# Designing a nanobody against a universal stress protein

How can a nanobody grip a surface that mixes greasy side chains with polar groups? Covering nonpolar atoms is favorable, but taking a polar group out of water costs energy unless it finds a new partner. The site considered here, on a universal stress protein from Betaproteobacteria, poses both challenges across a helix, neighboring loops and a strand.

Target sequence: MPCVRTIKGGRMFKSILIPTDGSKLSDQAVRQGLQLAKSLGAKVVALHVTAPFHVLAASAAALTETREQSEKGAAEFSKRIFDVIAGMAREAGVACTCHSHSGEHVWQEIIMAAEKFGCDAICMASHGRRGIGAVLIGSETVKVLTHSKIPVLVVR

Starting nanobody: QVQLQESGGGLVQAGGSLRLSCAASGISDSYVFMAWYRQTPGKQRERIAIIFTGGLTGYVDSVKGRFTISRDDAKNTMYLQMNSLIPEDTAVYYCNLVKFEGSSLKSFWGRGTQVTVSS

In silico complex, binder last:
């Protein structure tokens, strides 16, 4: 068997998951998370969680679209988000991959993606879209903090 | 401006202990994390221990269980307790502090302190 070279002196926090919802606040958190990843010598996995069609179809707006039309629109939105994030990552000098995932519970998808991609930390904003005006931890961030088995780094 | 000063290095026999200190000055606001790095000649500097604001810590496998990072916020001083030292721990040890200045994250370094572990 050939000898496997082991890298000595590893880094803690080598791969960081950063969820995004495409909002301005989320973009600020992504930018700060990329700077943190640079300082740690880590790569970034960016994640956009989309709602599945059956959740969207529960609203009056979704009743005017087919499943295929709704999913195509979500994929196009995710691509626009990822183009922005890729630009930010290039500016920061950080290796970044982007993924979208459809799921009913955003916090569960975040935790599952961190496990799937072998991330050793999750970096999240202190509040989401519903935290406007006050510094409040968003409901998804609280649920991730409660249920994550890996460190969660909360940025403003 | 942030300045970092390491101390506590020196010569120690294998199996012995040292405590490194990193005094930070010029800090008017919070930091994101502090860390200890070490470097042997001809090798890249490696992060061996990290501590975040709030107390989350991390260690590389080669020092886990032997080294303990800690911080005294009142004194703006970070420590590295180094127990069960082995010759492979011989290196220059550097203090690192990372904080925001405005929207930009900035990294600050000490000048290093030598640790030498004799067999």
């Amino acid at each position: 068997m050939p000898c496997v070279r082991t890298i000595k002196g590893g880094r803690m926090f080598k791969s960081i998951l950063i969820p995004t919802d495409g909002s301005k606040l989320s973009d600020q958190a992504v930018r700060q998370g990329l700077q943190l990843a640079k300082s740690l010598g880590a790569k970034v996995v960016a994640l956009h969680v989309t709602a599945p069609f059956h959740v969207l179809a529960a609203s009056a707006a979704a009743l005017t679209e087919t499943r295929e039309q709704s999913e195509k629109g979500a994929a196009e939105f995710s691509k626009r988000i990822f183009d922005v994030i890729a630009g930010m990552a290039r500016e920061a000098g950080v290796a970044c991959t982007c993924h979208s995932h459809s799921g009913e519970h955003v916090w569960q998808e975040i935790i599952m993606a961190a496990e799937k991609f072998g991330c050793d930390a999750i970096c999240m904003a202190s509040h989401g879209r519903r935290g406007i005006g006050a510094v409040l931890i968003g409901s998804e961030t609280v649920k991730v903090l409660t249920h994550s088995k890996i460190p969660v780094l909360v940025v403003r | 401006q942030v300045q970092l000063q390491e101390s506590g290095g020196g010569l120690v026999q294998a199996g012995g202990s040292l405590r490194l200190s990193c005094a930070a000055s010029g800090i008017s606001d919070s930091y994101v994390f502090m860390a200890w790095y070490r470097q042997t000649p001809g090798k890249q500097r490696e992060r061996i221990a990290i501590i975040f604001t709030g107390g989350l810590t991390g260690y590389v496998d080669s020092v886990k269980g032997r080294f303990t990072i800690s911080r005294d916020d009142a004194k703006n001083t970070m420590y590295l307790q180094m127990n069960s030292l082995i010759p492979e721990d011989t290196a220059v040890y550097y203090c690192n502090l990372v904080k925001f200045e405005g929207s930009s994250l900035k990294s600050f370094w000490g000048r290093g302190t030598q640790v030498t572990v004799s067999s």

All structures and binding effects described here come from computation, and none has been measured. Residues are numbered sequentially along each chain, without an antibody numbering scheme. Every substitution is in the binder, and each candidate is built from the running best and compared with it.

## S103T

Problem: What happens when S103T adds a methyl group to a CDR3 serine?

Solution: Predicted affinity is about the same, so the starting design remains the running best. Serine and threonine both hydrogen-bond to target Q35 through their backbone, which plausibly explains why the side chain matters little.

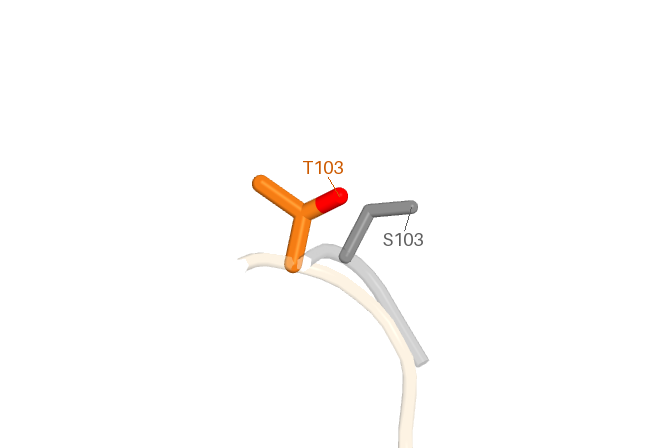
S103T is shown with no target residue near enough to draw; close-ups use gray for the old side chain, orange for the new and blue for the target. The close-ups each come from a single predicted structure, whose polar contacts are dashed; the text follows the consensus of the predictions, so the two can differ.

## L56M/L105E

Problem: How does the binder fare with L56M in CDR2 and L105E in CDR3?

Solution: It falls far behind in the prediction and is dropped. Binder L56 normally rests against target F13 and P151, while L105 lies against target Q35 and L36 and hydrogen-bonds to Q35 through its backbone. The candidate has no reliable modelled pose. A charge beside L36 seems more disruptive than a methionine at 56, but the pair cannot separate the two effects.

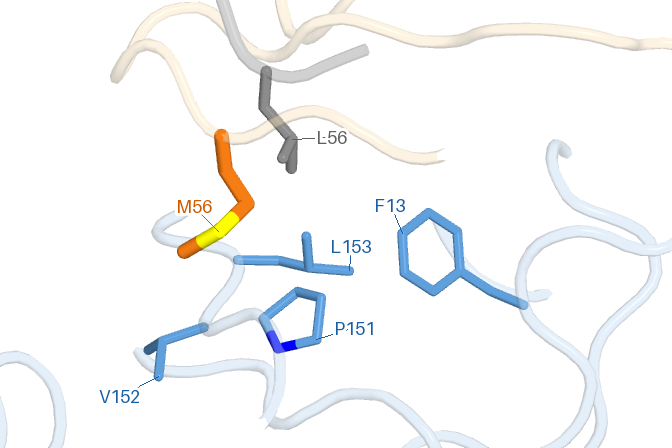
L56M is shown with target F13, P151, V152 and L153.

## F100W

Problem: What does F100W, a larger aromatic side chain in CDR3, do?

Solution: Predicted affinity is higher, and this candidate becomes the running best. Phenylalanine contacts target Q32, whereas tryptophan reaches both Q32 and Q35. Glutamine side chains can lie against an aromatic face, so the broader indole probably covers this part of the helix more fully.

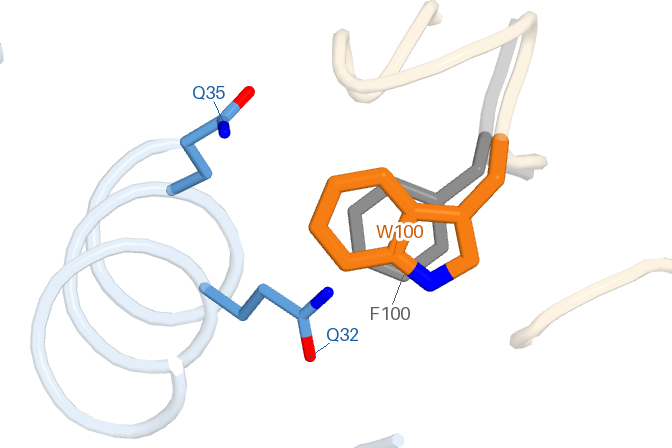
F100W is shown with target Q32 and Q35.

## W100F/S104P

Problem: What follows from combining W100F with S104P in CDR3?

Solution: The pair is predicted to be harmful, so W100 and S104 stay. The restored phenylalanine keeps target Q32 but loses Q35, while position 104 only grazes Q35 as either serine or proline. The smaller ring is a likely cause, given the previous result, although proline may also constrain the loop.

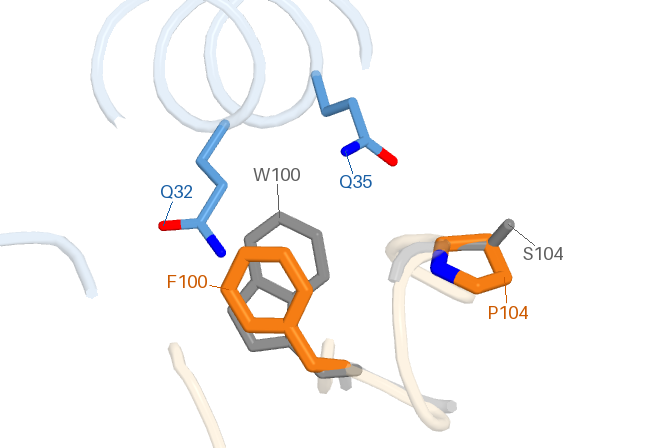
W100F/S104P is shown with target Q32 and Q35.

## G58K/S104D

Problem: What is the effect of adding two charges, G58K in CDR2 and S104D in CDR3?

Solution: This candidate comes out ahead in the prediction, and both substitutions join F100W in the running best. Binder G58 hardly reaches target M12, but K58 hydrogen-bonds to the M12 backbone and lies against M12 and F13. Lysine suits such a spot because it combines a hydrocarbon stem with a polar tip. D104, like the serine before it, only brushes target Q35.

The pose also shifts. Binder R47 trades its hydrogen bond to the target M12 backbone for one to the S39 backbone, binder F52 gains target L40, and binder I50 and L56 lose target F13. The new contacts point toward K58, but neither substitution is tested alone.

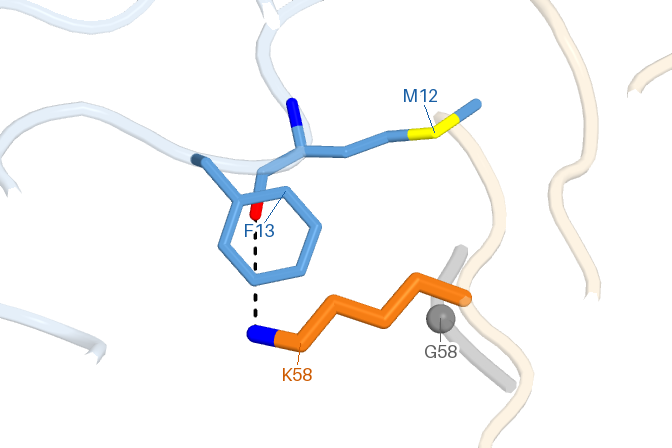
G58K is shown with target M12 and F13.

## S103D

Problem: Does a negative charge from S103D in CDR3 make a difference?

Solution: It is predicted to be harmless, with no clear gain, so S103 stays. The backbone hydrogen bond to target Q35 survives, as it does with threonine, again suggesting that the main chain does the work here.

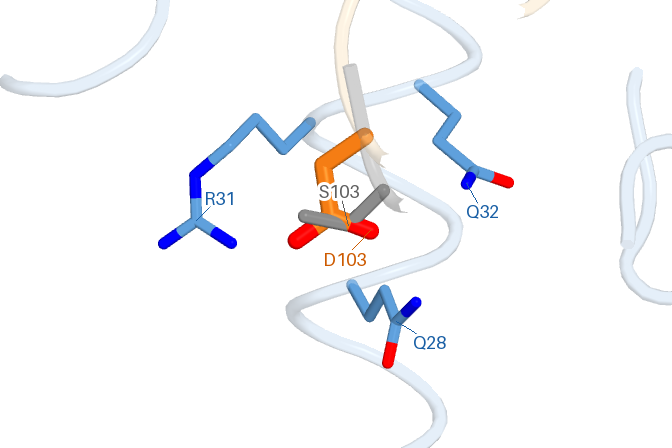
S103D is shown with target Q28, R31 and Q32.

## S103D/L105R

Problem: What if S103D is paired with L105R in the same loop?

Solution: The candidate is far less likely to bind, by the model, and is discarded. No dependable pose emerges to show what replaces the contacts with target Q35 and L36. Since S103D alone is neutral, L105R is the likely cause. A long, charged arginine probably cannot stand in for a compact leucine against target L36.

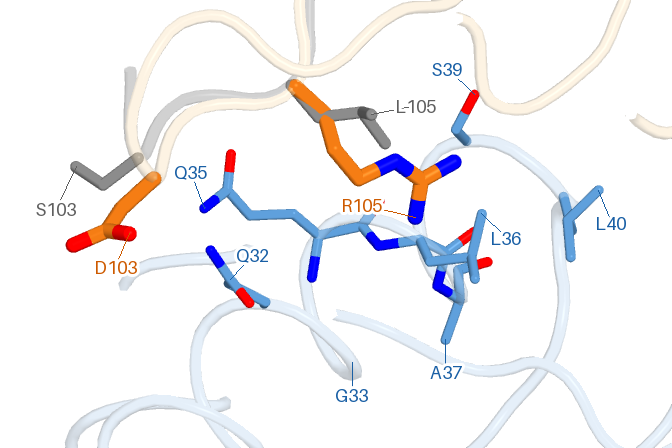
S103D/L105R is overlaid on the earlier design's pose, with target helix residues including Q35, L36 and S39.

## F33E/Y59I

Problem: How do F33E in CDR1 and Y59I in CDR2 affect the design?

Solution: Predicted affinity is far lower, and neither is kept. Binder F33 covers target L36, S39 and L40, while Y59 only skims target M12. The model cannot place the candidate reliably. Replacing a ring with a carboxylate beside two leucines is the more obvious suspect, though Y59I may contribute.

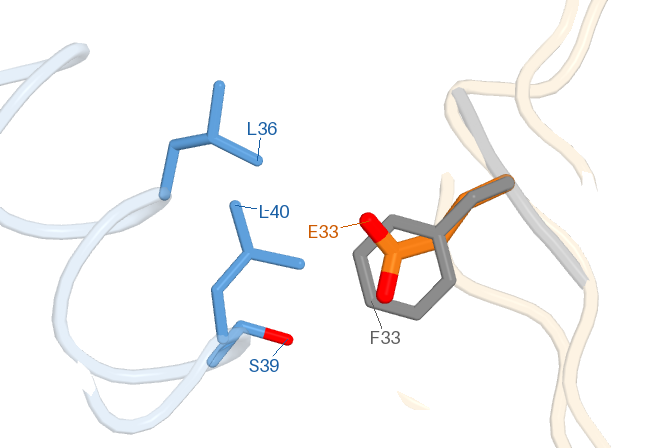
F33E is overlaid on the earlier design's pose, with target L36, S39 and L40.

## I50V

Problem: What comes of shortening a CDR2 side chain by one carbon with I50V?

Solution: The candidate scores below the running best in the prediction, so I50 remains. Valine still touches target M12, as isoleucine does, but binder V60 loses its own contact with M12. The extra carbon may help several side chains fit snugly around that methionine.

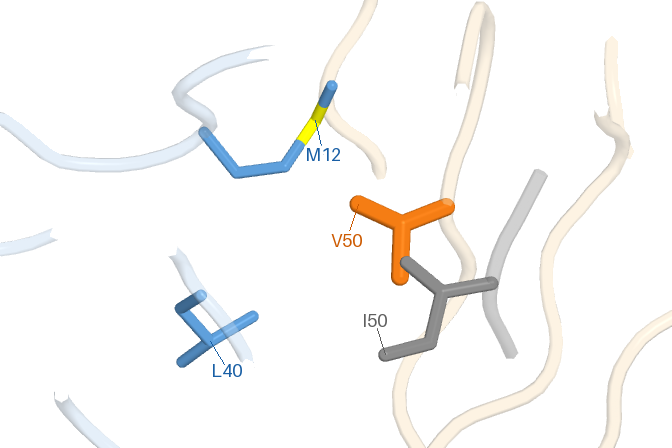
I50V is shown with target M12 and L40.

## F33L

Problem: What happens when F33L exchanges the CDR1 ring for a branched hydrocarbon?

Solution: Predicted affinity drops sharply, and F33 stays. The ring's contacts with target L36, S39 and L40 give way to an uncertain pose. This single substitution suggests that being hydrophobic is not enough, and that the patch needs the size or flat shape of phenylalanine.

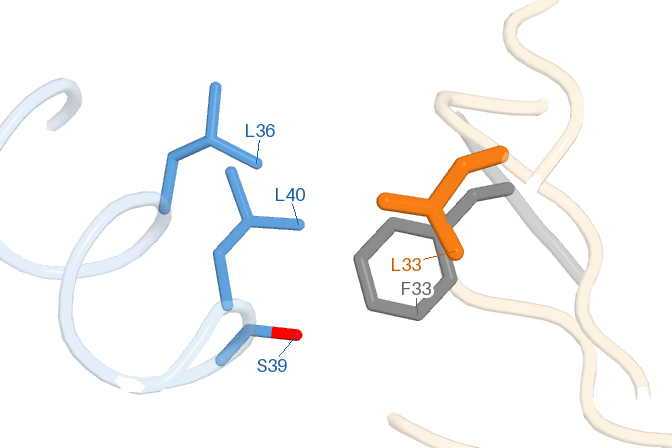
F33L is shown with target L36, S39 and L40.

## F52V/L105F

Problem: What results from shrinking a CDR2 residue and enlarging a CDR3 residue with F52V/L105F?

Solution: The pair comes out far behind in the prediction and is set aside, with no trustworthy pose. Binder F52 normally spans target F13, L40 and L153, which valine may be too short to do. Phenylalanine at 105 may also fit poorly against target Q35 and L36. Either or both could be responsible.

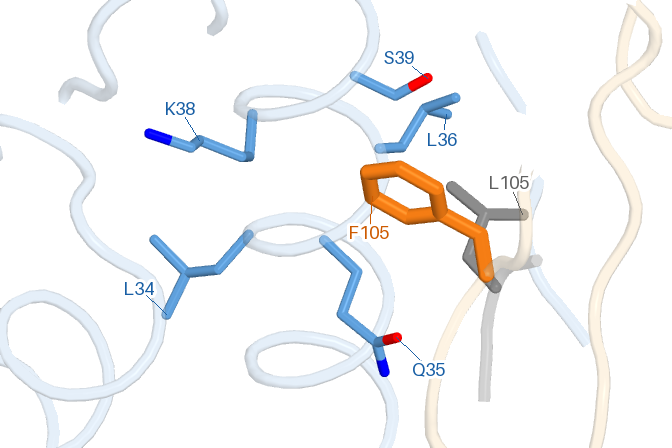
L105F is overlaid on the earlier design's pose, with target residues including Q35, L36 and S39.

## L105H

Problem: How does the design respond to L105H alone in CDR3?

Solution: It is much less likely to bind, by the model, so leucine is retained. The histidine variant has no well-defined pose, where leucine sits against target Q35 and L36. Taken with the glutamate, arginine and phenylalanine candidates, this suggests that the position needs both leucine's shape and its nonpolar character.

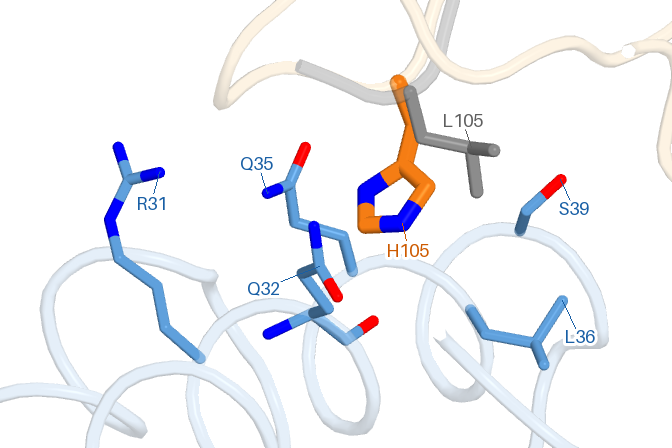
L105H is overlaid on the earlier design's pose, with target R31, Q32, Q35, L36 and S39.

## F33I/S103I

Problem: What do two isoleucines, F33I in CDR1 and S103I in CDR3, bring?

Solution: They are predicted to be very harmful and are not carried forward. With the pose unresolved, neither the packing on target L36, S39 and L40 nor the backbone bond to Q35 can be confirmed. Position 103 tolerates other changes, whereas F33L is costly alone, so losing the ring is the likelier cause.

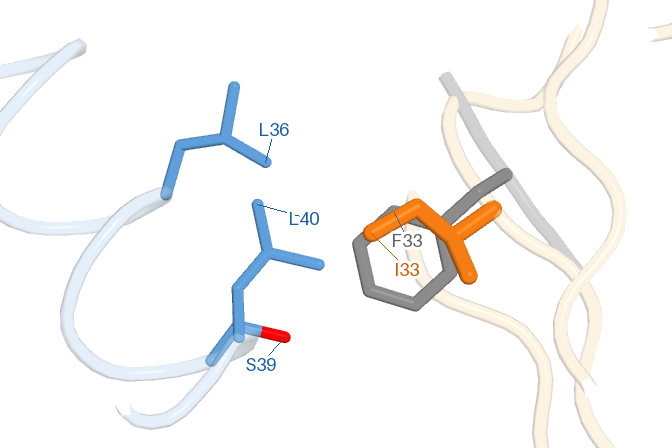
F33I is shown with target L36, S39 and L40.

## V98I

Problem: What comes of lengthening a CDR3 side chain by one carbon with V98I?

Solution: Predicted affinity is lower, so V98 stays. Both residues make only glancing contact with target S39, and the contacts do not explain the loss.

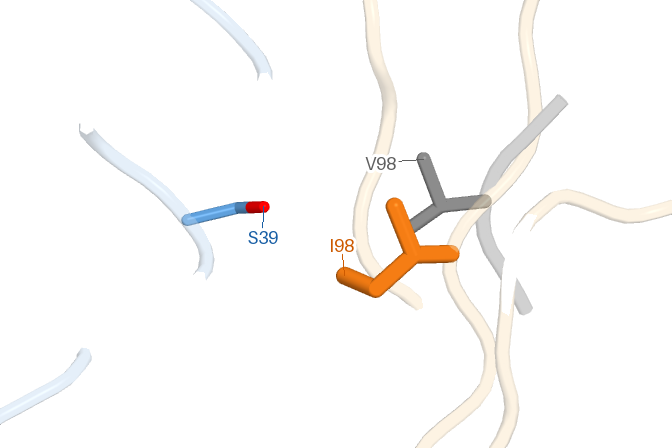
V98I is shown with target S39.

## F33E/F52E

Problem: What happens with glutamates in both CDR1 and CDR2, through F33E/F52E?

Solution: The candidate scores far below the running best in the prediction and is dropped. The two rings normally cover target F13, L36, S39, L40 and L153, and no convincing pose remains without them. Carboxylates probably pay heavily for leaving water on this largely nonpolar surface, though their separate effects are unknown.

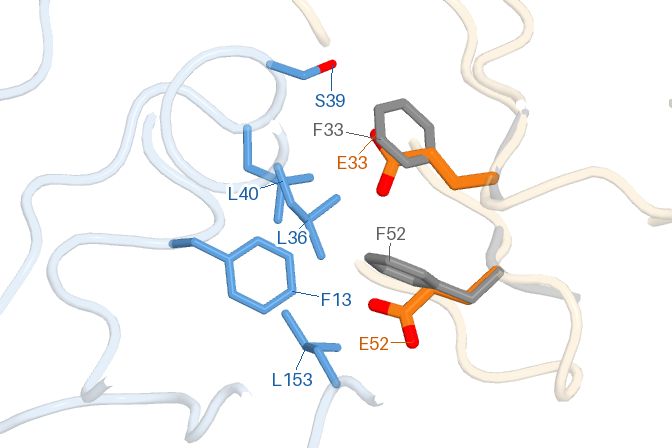
F33E/F52E is overlaid on the earlier design's pose, with target F13, L36, S39, L40 and L153.

## What this target wants

The overall best design carries G58K/F100W/S104D. Its predicted affinity is far higher than that of the starting design, and its interface is modelled with confidence.

Final nanobody: QVQLQESGGGLVQAGGSLRLSCAASGISDSYVFMAWYRQTPGKQRERIAIIFTGGLTKYVDSVKGRFTISRDDAKNTMYLQMNSLIPEDTAVYYCNLVKWEGSDLKSFWGRGTQVTVSS

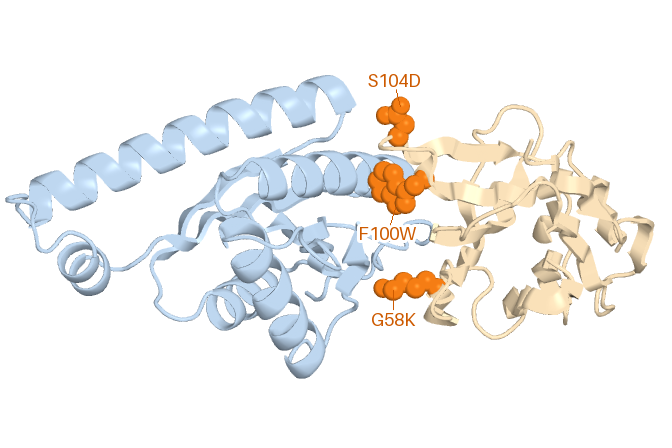
The final complex shows the target in pale blue, the binder in pale orange and the G58K/F100W/S104D side chains as orange spheres.

The predictions favor closely fitted hydrophobic side chains at the center: binder F33 over target L36, S39 and L40, and binder L105 against target Q35 and L36. Binder F52 bridges target F13, L40 and L153, although it is only ever changed alongside another residue. On the helix, the model prefers the broad ring of W100 across target Q32 and Q35.

Around target M12, the predictions favor isoleucine at binder 50 and, in combination with D104, lysine at 58. K58 and the unvaried framework residue R47 both pair nonpolar contact with hydrogen bonds to the target backbone. Binder position 103 bonds through its own backbone and accepts serine, threonine or aspartate.

By the model, the changes to avoid are removing the ring at 33, replacing leucine at 105 and putting charges against the hydrophobic patch. Even one-carbon changes, I50V and V98I, lower predicted affinity, so shape appears to matter along with chemistry.